# Side-chain replacements in a nanobody against a DUF3223 protein

The target is a DUF3223 domain-containing protein from Betaproteobacteria.

Target sequence: MGRAISITLGAHLFKIKYDLIRFIREVVDRYQVGDYLNAEDTRFCMTLFESHSNYPDKLAPGVARIQLLIQEKGSRGFQIHKLDGTSGNISWTDCVNNRE

Starting nanobody, numbered sequentially along the chain: EVQLVESGGGLVQAGDSLRLSCTASGRISSSYPMAWFRQAPGKEREFVSVIYPSLGSTDYADSVRGRFSISADSAKNTVYLQMNSLKPEDTAVYYCAVIGLYIESLEDALSNVRHWGQGTQVTVSS

The two are predicted to dock like this:
């Protein structure tokens, strides 16, 4: 069993995983379904997504915008819109859990 | 660990051409854009050109558009900057860079650099 490990994402330092999860939920809560994230929140999410199990391929060839949408289970999540005109969802829970 | 090594700089006359090279010493995913920046004496570092290898697209600062051309050789992990019709105003240290997968605008690319090269001097005399 490991101990809590601090997590650094860009300029943000989180002393425990719960603090990161709370911060992500605060980002989500700033938006309504269908909204696009502002530039600051987009930059934060991009650092978080570096932990995704399929990084960097999941985000290639680059991200234009991130949109808040309803996921299959009714929770709010992120849709990435890519530079080639394609889009897809990305699990922030995967990003948090894949850090271990 | 990724290291970017620029080469091809030098002293040339106005109107001459130079070709800069940037070779990565570590593994860099072809998903990342690659760019050139430059810093003239007494000025801030500025964007010159970018290539998106997986899109096959390029872009340029207005001051070099039509004179400079960026290209890549993925097999050699190398990016090139062909600089034609050089002017004294092009005198600068030129830096190669790996850019993150999100850029608000090309003017903001500087804030999203993941890796910098050490730079190569280009001096254009009149």

Every structure and every effect on binding described here comes from computation, not experiment.

## L101I

By your best estimate, does L101I strengthen, weaken or preserve binding relative to the starting design?

Prediction: Weakens it greatly, by this estimate. Binder Leu101, in CDR3, rests against target Tyr55, Leu59 and Gly62 and forms a backbone hydrogen bond with Val63. The mutant has no reliable bound pose. Isoleucine is similarly hydrophobic but branches nearer the backbone, which may fit poorly here. The starting design remains the template, the best design so far, on which each mutant is built and judged.

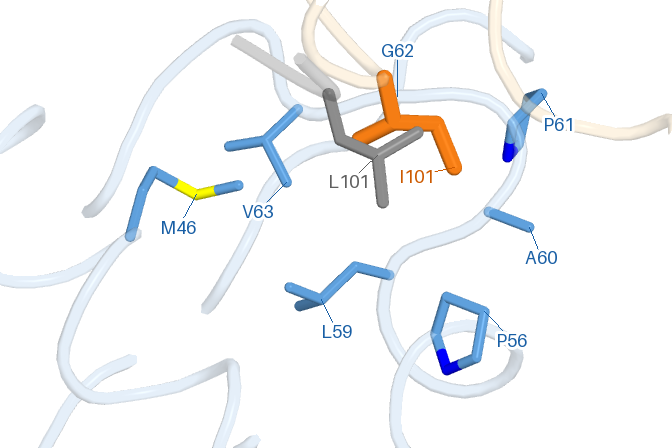
L101I laid onto the template's pose, with the old side chain gray, the new one orange and target residues, including Leu59, Gly62 and Val63, blue. Here and below, any dashes link polar atoms that lie close in one sampled model; the text counts only contacts that most of the models share.

## L55R

What is the predicted effect of L55R on binding?

Prediction: Negative, and strongly so. Binder Leu55, in CDR2, lies against target Pro61, Leu83 and Asp84. Arginine could in principle pair with that aspartate, yet the mutant cannot be placed with confidence. A long, charged side chain probably suits the nonpolar neighbours poorly.

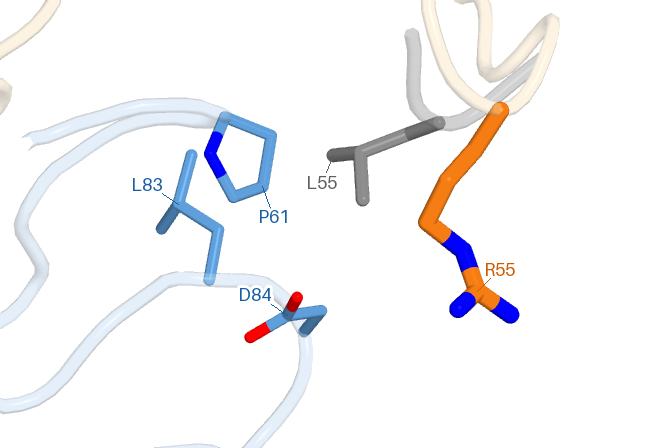
L55R laid onto the template's pose, beside target Pro61, Leu83 and Asp84.

## Y32W, S54T and E104T

Is the mutant with Y32W, S54T and E104T expected to enhance binding?

Prediction: No, it sharply reduces binding. In the template, binder Tyr32 contacts target Tyr55 and Pro56, binder Ser54 grazes target Pro61, and binder Glu104 forms a salt bridge with target Arg43. No dependable pose survives the three replacements, and none can be blamed individually.

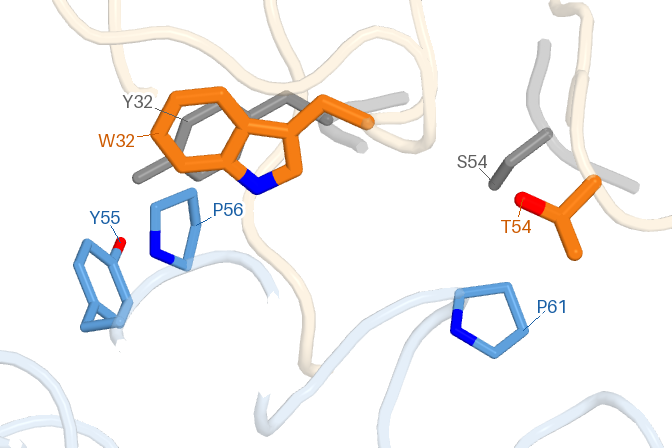
Y32W and S54T with target Tyr55, Pro56 and Pro61.

## R114N

Would you estimate that R114N strengthens, weakens or preserves binding?

Prediction: Weakens it by a wide margin. Binder Arg114, in CDR3, makes a salt bridge with target Glu50. Asparagine is short and neutral, and losing that charge pair plausibly explains why the mutant finds no convincing pose.

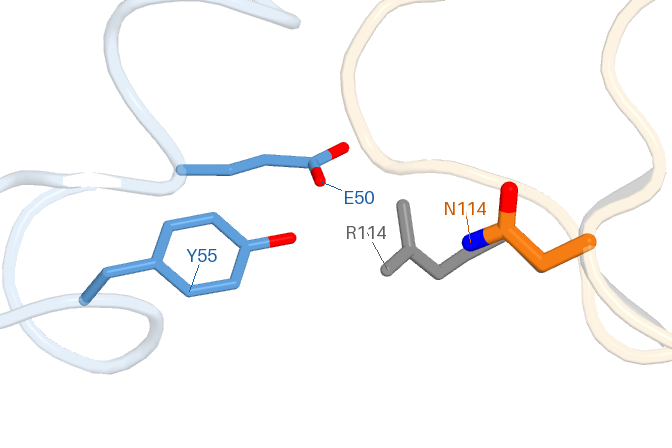
R114N laid onto the template's pose, near target Glu50 and Tyr55.

## R114L

How does R114L affect modelled binding?

Prediction: Negatively, and the loss is large. Leucine offers hydrophobic bulk but no charge to complement target Glu50, and the binder's placement is again uncertain. Arginine stays in the template.

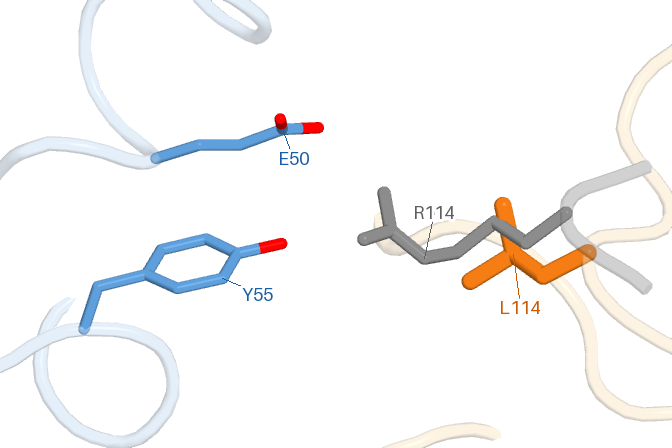
R114L with target Glu50 and Tyr55.

## Y32F

Does the Y32F mutant enhance computed binding?

Prediction: Yes, it enhances binding. Removing the hydroxyl from binder Tyr32, in CDR1, costs a hydrogen bond to target Tyr55, but the ring still lies against that residue and Pro56. Binder Leu101 also loses its contact with target Tyr55. These losses do not explain the gain, though a hydrogen bond may fail to repay the cost of stripping water from a hydroxyl. Y32F enters the template.

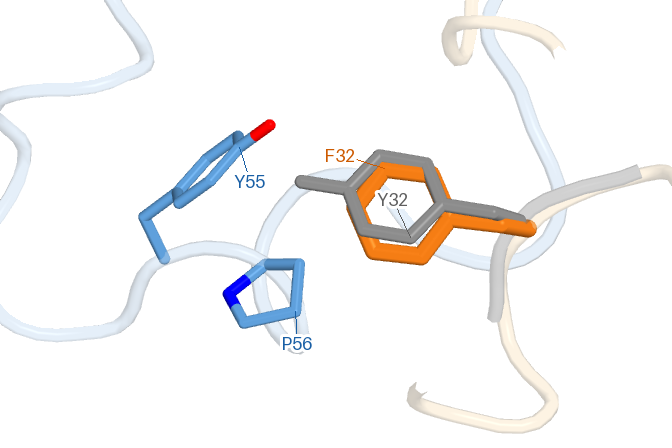
Y32F with target Tyr55 and Pro56.

## A109L

What is your estimate for A109L: stronger, weaker or preserved binding?

Prediction: Stronger, by this estimate. Neither alanine nor leucine at this CDR3 position touches the target consistently. Elsewhere, binder Leu101 gains contact with target Pro56, while binder Ile103 meets target Leu83 and forms a backbone hydrogen bond with Val63. The larger side chain may therefore act indirectly, by settling the loop. A109L is carried forward.

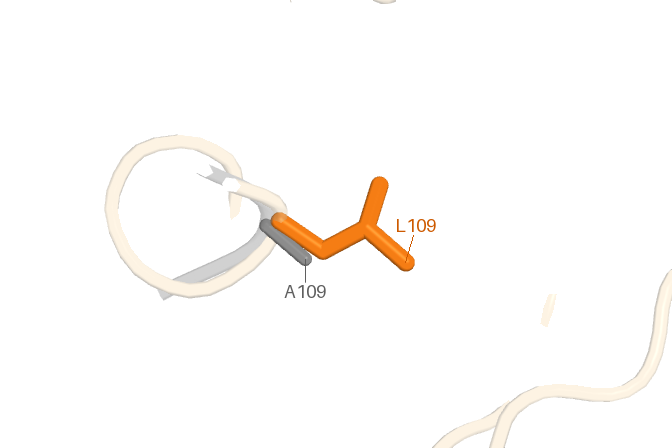
A109L, with the old binder laid onto the new pose and no target residue close enough to draw.

## L101I, Y102W and R114N

What is the combined effect of L101I, Y102W and R114N on predicted binding?

Prediction: Strongly negative. All three binder sites touch the target in the template, where Arg114 now also hydrogen-bonds to target Tyr55. The mutant lacks a credible pose. Since L101I and R114N are each damaging alone, this says little about tryptophan at 102.

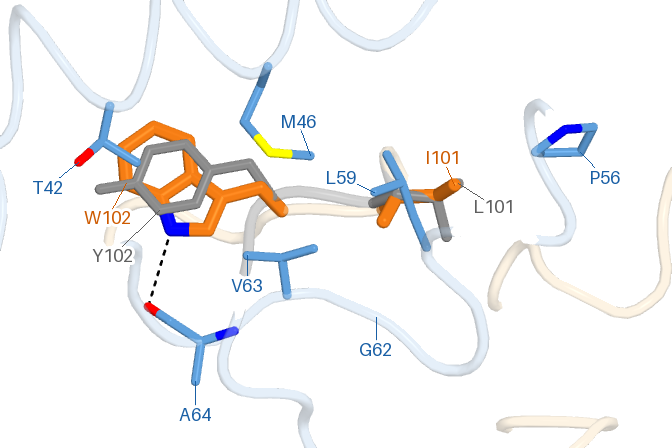
L101I and Y102W with target Thr42, Met46, Leu59 and Val63.

## E104Q

Does the E104Q mutant bind better in the model?

Prediction: No, binding is essentially unaltered. Binder Glu104 lies against target Arg43 and pairs with its charge, whereas glutamine makes no lasting contact. This salt bridge seems dispensable, perhaps because water satisfies both charges about as well. The template keeps glutamate.

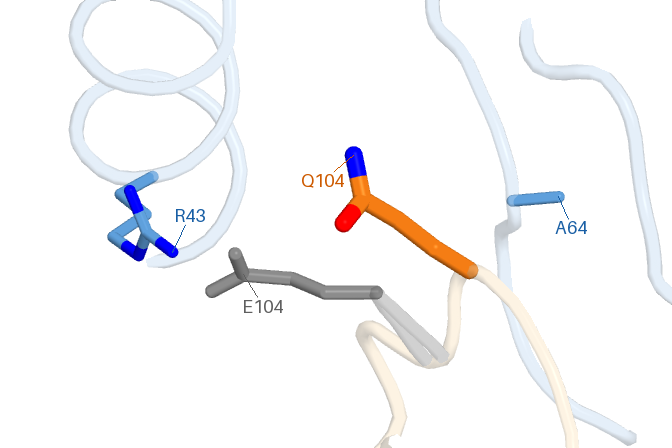
E104Q with target Arg43 and Ala64.

## R114Y

Would you expect R114Y to strengthen, weaken or preserve binding?

Prediction: Weaken it, by this estimate. Tyrosine only brushes target Glu50 and Tyr55, giving up arginine's salt bridge and hydrogen bond. A new hydrogen bond from binder Ser29 to target Asp57 apparently cannot make up the difference.

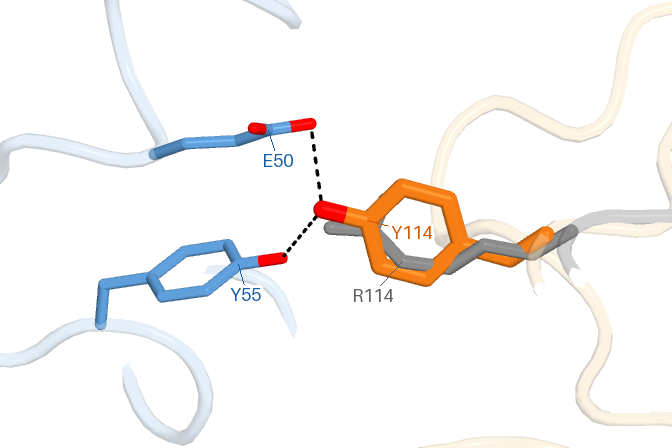
R114Y with target Glu50 and Tyr55.

## L101Y

What is the computed effect of L101Y on binding?

Prediction: Negative, severely so. Binder Leu101 now sits among target Pro56, Leu59 and Gly62, and with tyrosine no trustworthy pose emerges. The rigid ring may be too large to fit while the backbone stays bonded to target Val63.

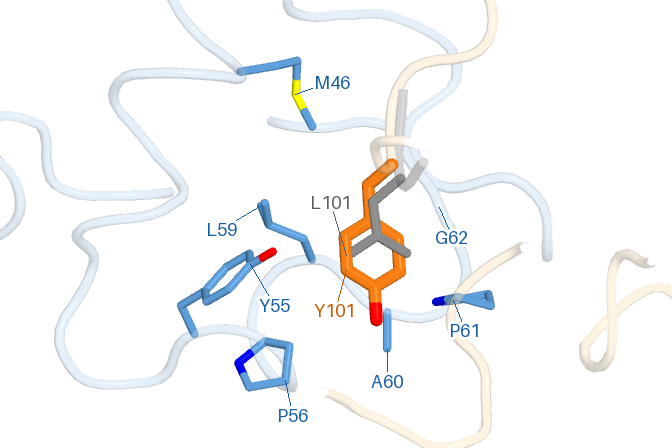
L101Y with target Tyr55, Pro56, Leu59 and Gly62.

## Y102S

Is the Y102S mutant predicted to enhance binding?

Prediction: No, it greatly reduces binding. Binder Tyr102 covers Thr42, Arg43 and Met46 on a target helix. Serine keeps a hydroxyl but loses the ring, and the binder can no longer be reliably positioned. The broad packing surface is probably what matters.

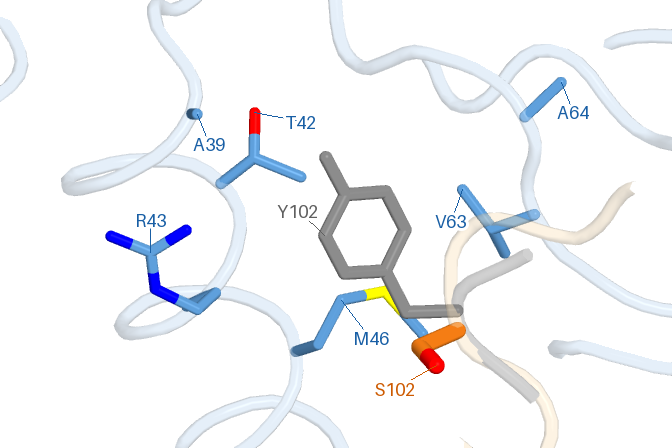
Y102S with target Thr42, Arg43 and Met46.

## L101M

By your estimate, does L101M strengthen, weaken or preserve binding?

Prediction: Weakens it. Methionine retains the backbone bond to target Val63 and the contact with Leu59, but trades Pro56 and Gly62 for Ala60. Its flexible chain seems to be accommodated without matching leucine's fit, and the template is unchanged.

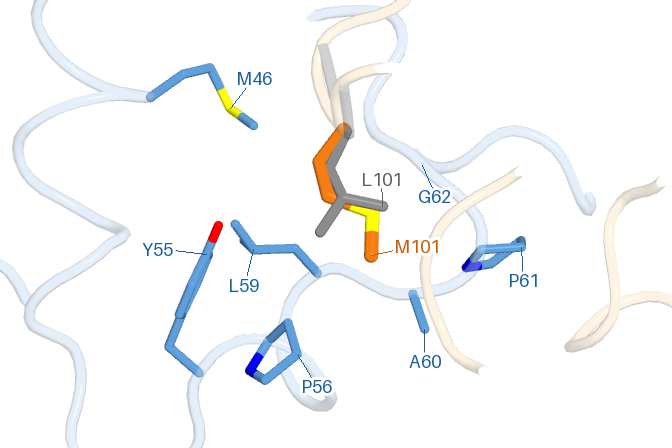
L101M with target Pro56, Leu59, Ala60 and Gly62.

## S31A, Y52F and E104P

What effect do S31A, Y52F and E104P together have on modelled binding?

Prediction: Positive, and the gain is large. Binder Ala31 stays against target Pro56 and Ala60 but lacks serine's hydrogen bond to Asp57. Binder Phe52 meets target Leu83, as tyrosine does. Binder Pro104 gives up the salt bridge to target Arg43 and only skims Val63 and Ala64.

The contacts alone do not account for the gain. Shedding hydroxyls may make burial cheaper, and proline may stiffen CDR3, but their contributions cannot be separated. All three replacements join the template.

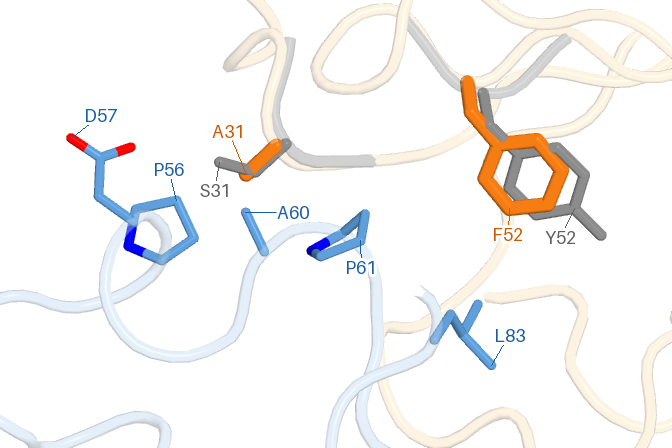
S31A and Y52F with target Pro56, Asp57, Ala60 and Leu83.

## L55I, L101M and L106M

Does the mutant with L55I, L101M and L106M enhance predicted binding?

Prediction: No, binding is about the same. Binder Ile55 keeps the contact with target Pro61, and binder Met101 exchanges target Pro56 for Ala60, which binder Ala31 stops touching. Binder residue 106 loses a marginal contact with target Leu83. L101M alone is harmful in the earlier template, so its companions or the newer background may offset it. None of the three is kept.

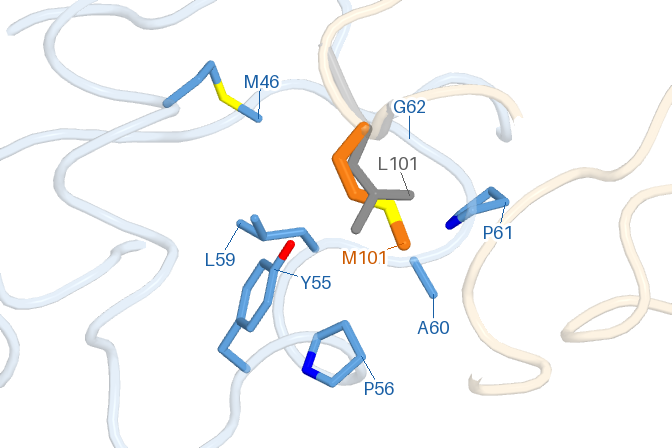
L101M with target Pro56, Leu59 and Ala60.

## L101I in the current template

Would you now expect L101I to strengthen, weaken or preserve binding?

Prediction: Weaken it greatly, by this estimate. This time the mutant holds a pose, retaining target Leu59 and the backbone bond to Val63 while exchanging Pro56 for Gly62. That modest shift hardly explains so large a loss, but the repeated result suggests that branching next to the backbone is unwelcome here.

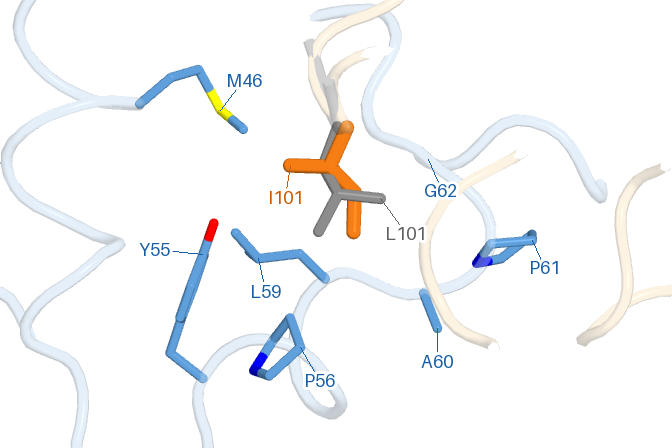
L101I with target Pro56, Leu59 and Gly62.

## L110I

What is the expected effect of L110I on binding?

Prediction: Neutral. Binder residue 110, in CDR3, has no persistent target contact with either side chain, which may be why a swap so costly at 101 is tolerated here. The template keeps leucine.

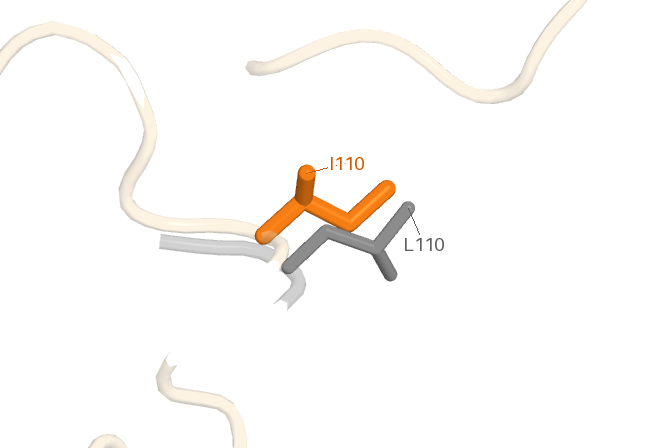
L110I, with no target residue close enough to draw.

## The final design and what the target wants

The best design overall carries S31A, Y32F, Y52F, E104P and A109L. It is predicted to bind far better than the starting nanobody, with a confidently modelled interface.

Final sequence: EVQLVESGGGLVQAGDSLRLSCTASGRISSAFPMAWFRQAPGKEREFVSVIFPSLGSTDYADSVRGRFSISADSAKNTVYLQMNSLKPEDTAVYYCAVIGLYIPSLEDLLSNVRHWGQGTQVTVSS

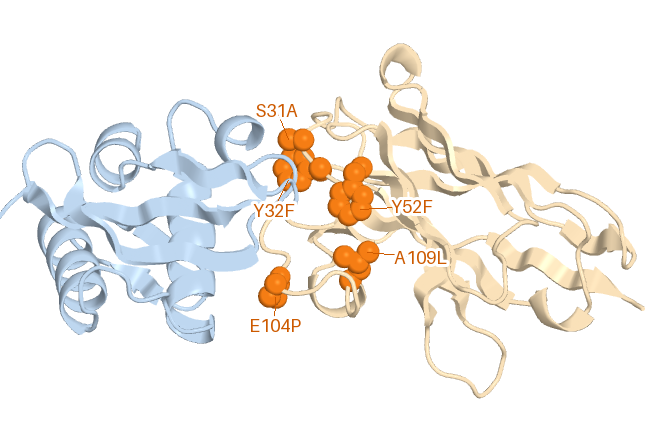
The final complex, with the target pale blue, the binder pale orange and the side chains that differ from the start as orange spheres.

The predictions favor an interface anchored by CDR3. Binder Leu101 fits against target Pro56 and Leu59, and both it and binder Ile103 hydrogen-bond to the backbone of target Val63. Binder Tyr102 lays a ring across target Thr42, Arg43 and Met46, while binder Arg114 supplies a long, positive side chain for target Glu50 and Tyr55.

Around these anchors, the predictions favor nonpolar side chains: binder Ala31 and Phe32 at target Pro56, binder Phe52 at target Leu83, and binder Leu55 at target Pro61. Binder Leu109 and possibly Pro104 may help by shaping the loop, although Ala31, Phe52 and Pro104 are supported only as a group. The salt bridge to target Arg43 and the hydroxyl hydrogen bonds from binder positions 31 and 32 appear expendable.

The binder changes to avoid, by these predictions, are isoleucine or tyrosine at 101 (and, less consistently, methionine), shrinking 102 to serine, placing arginine at 55, and giving up the positive charge at 114.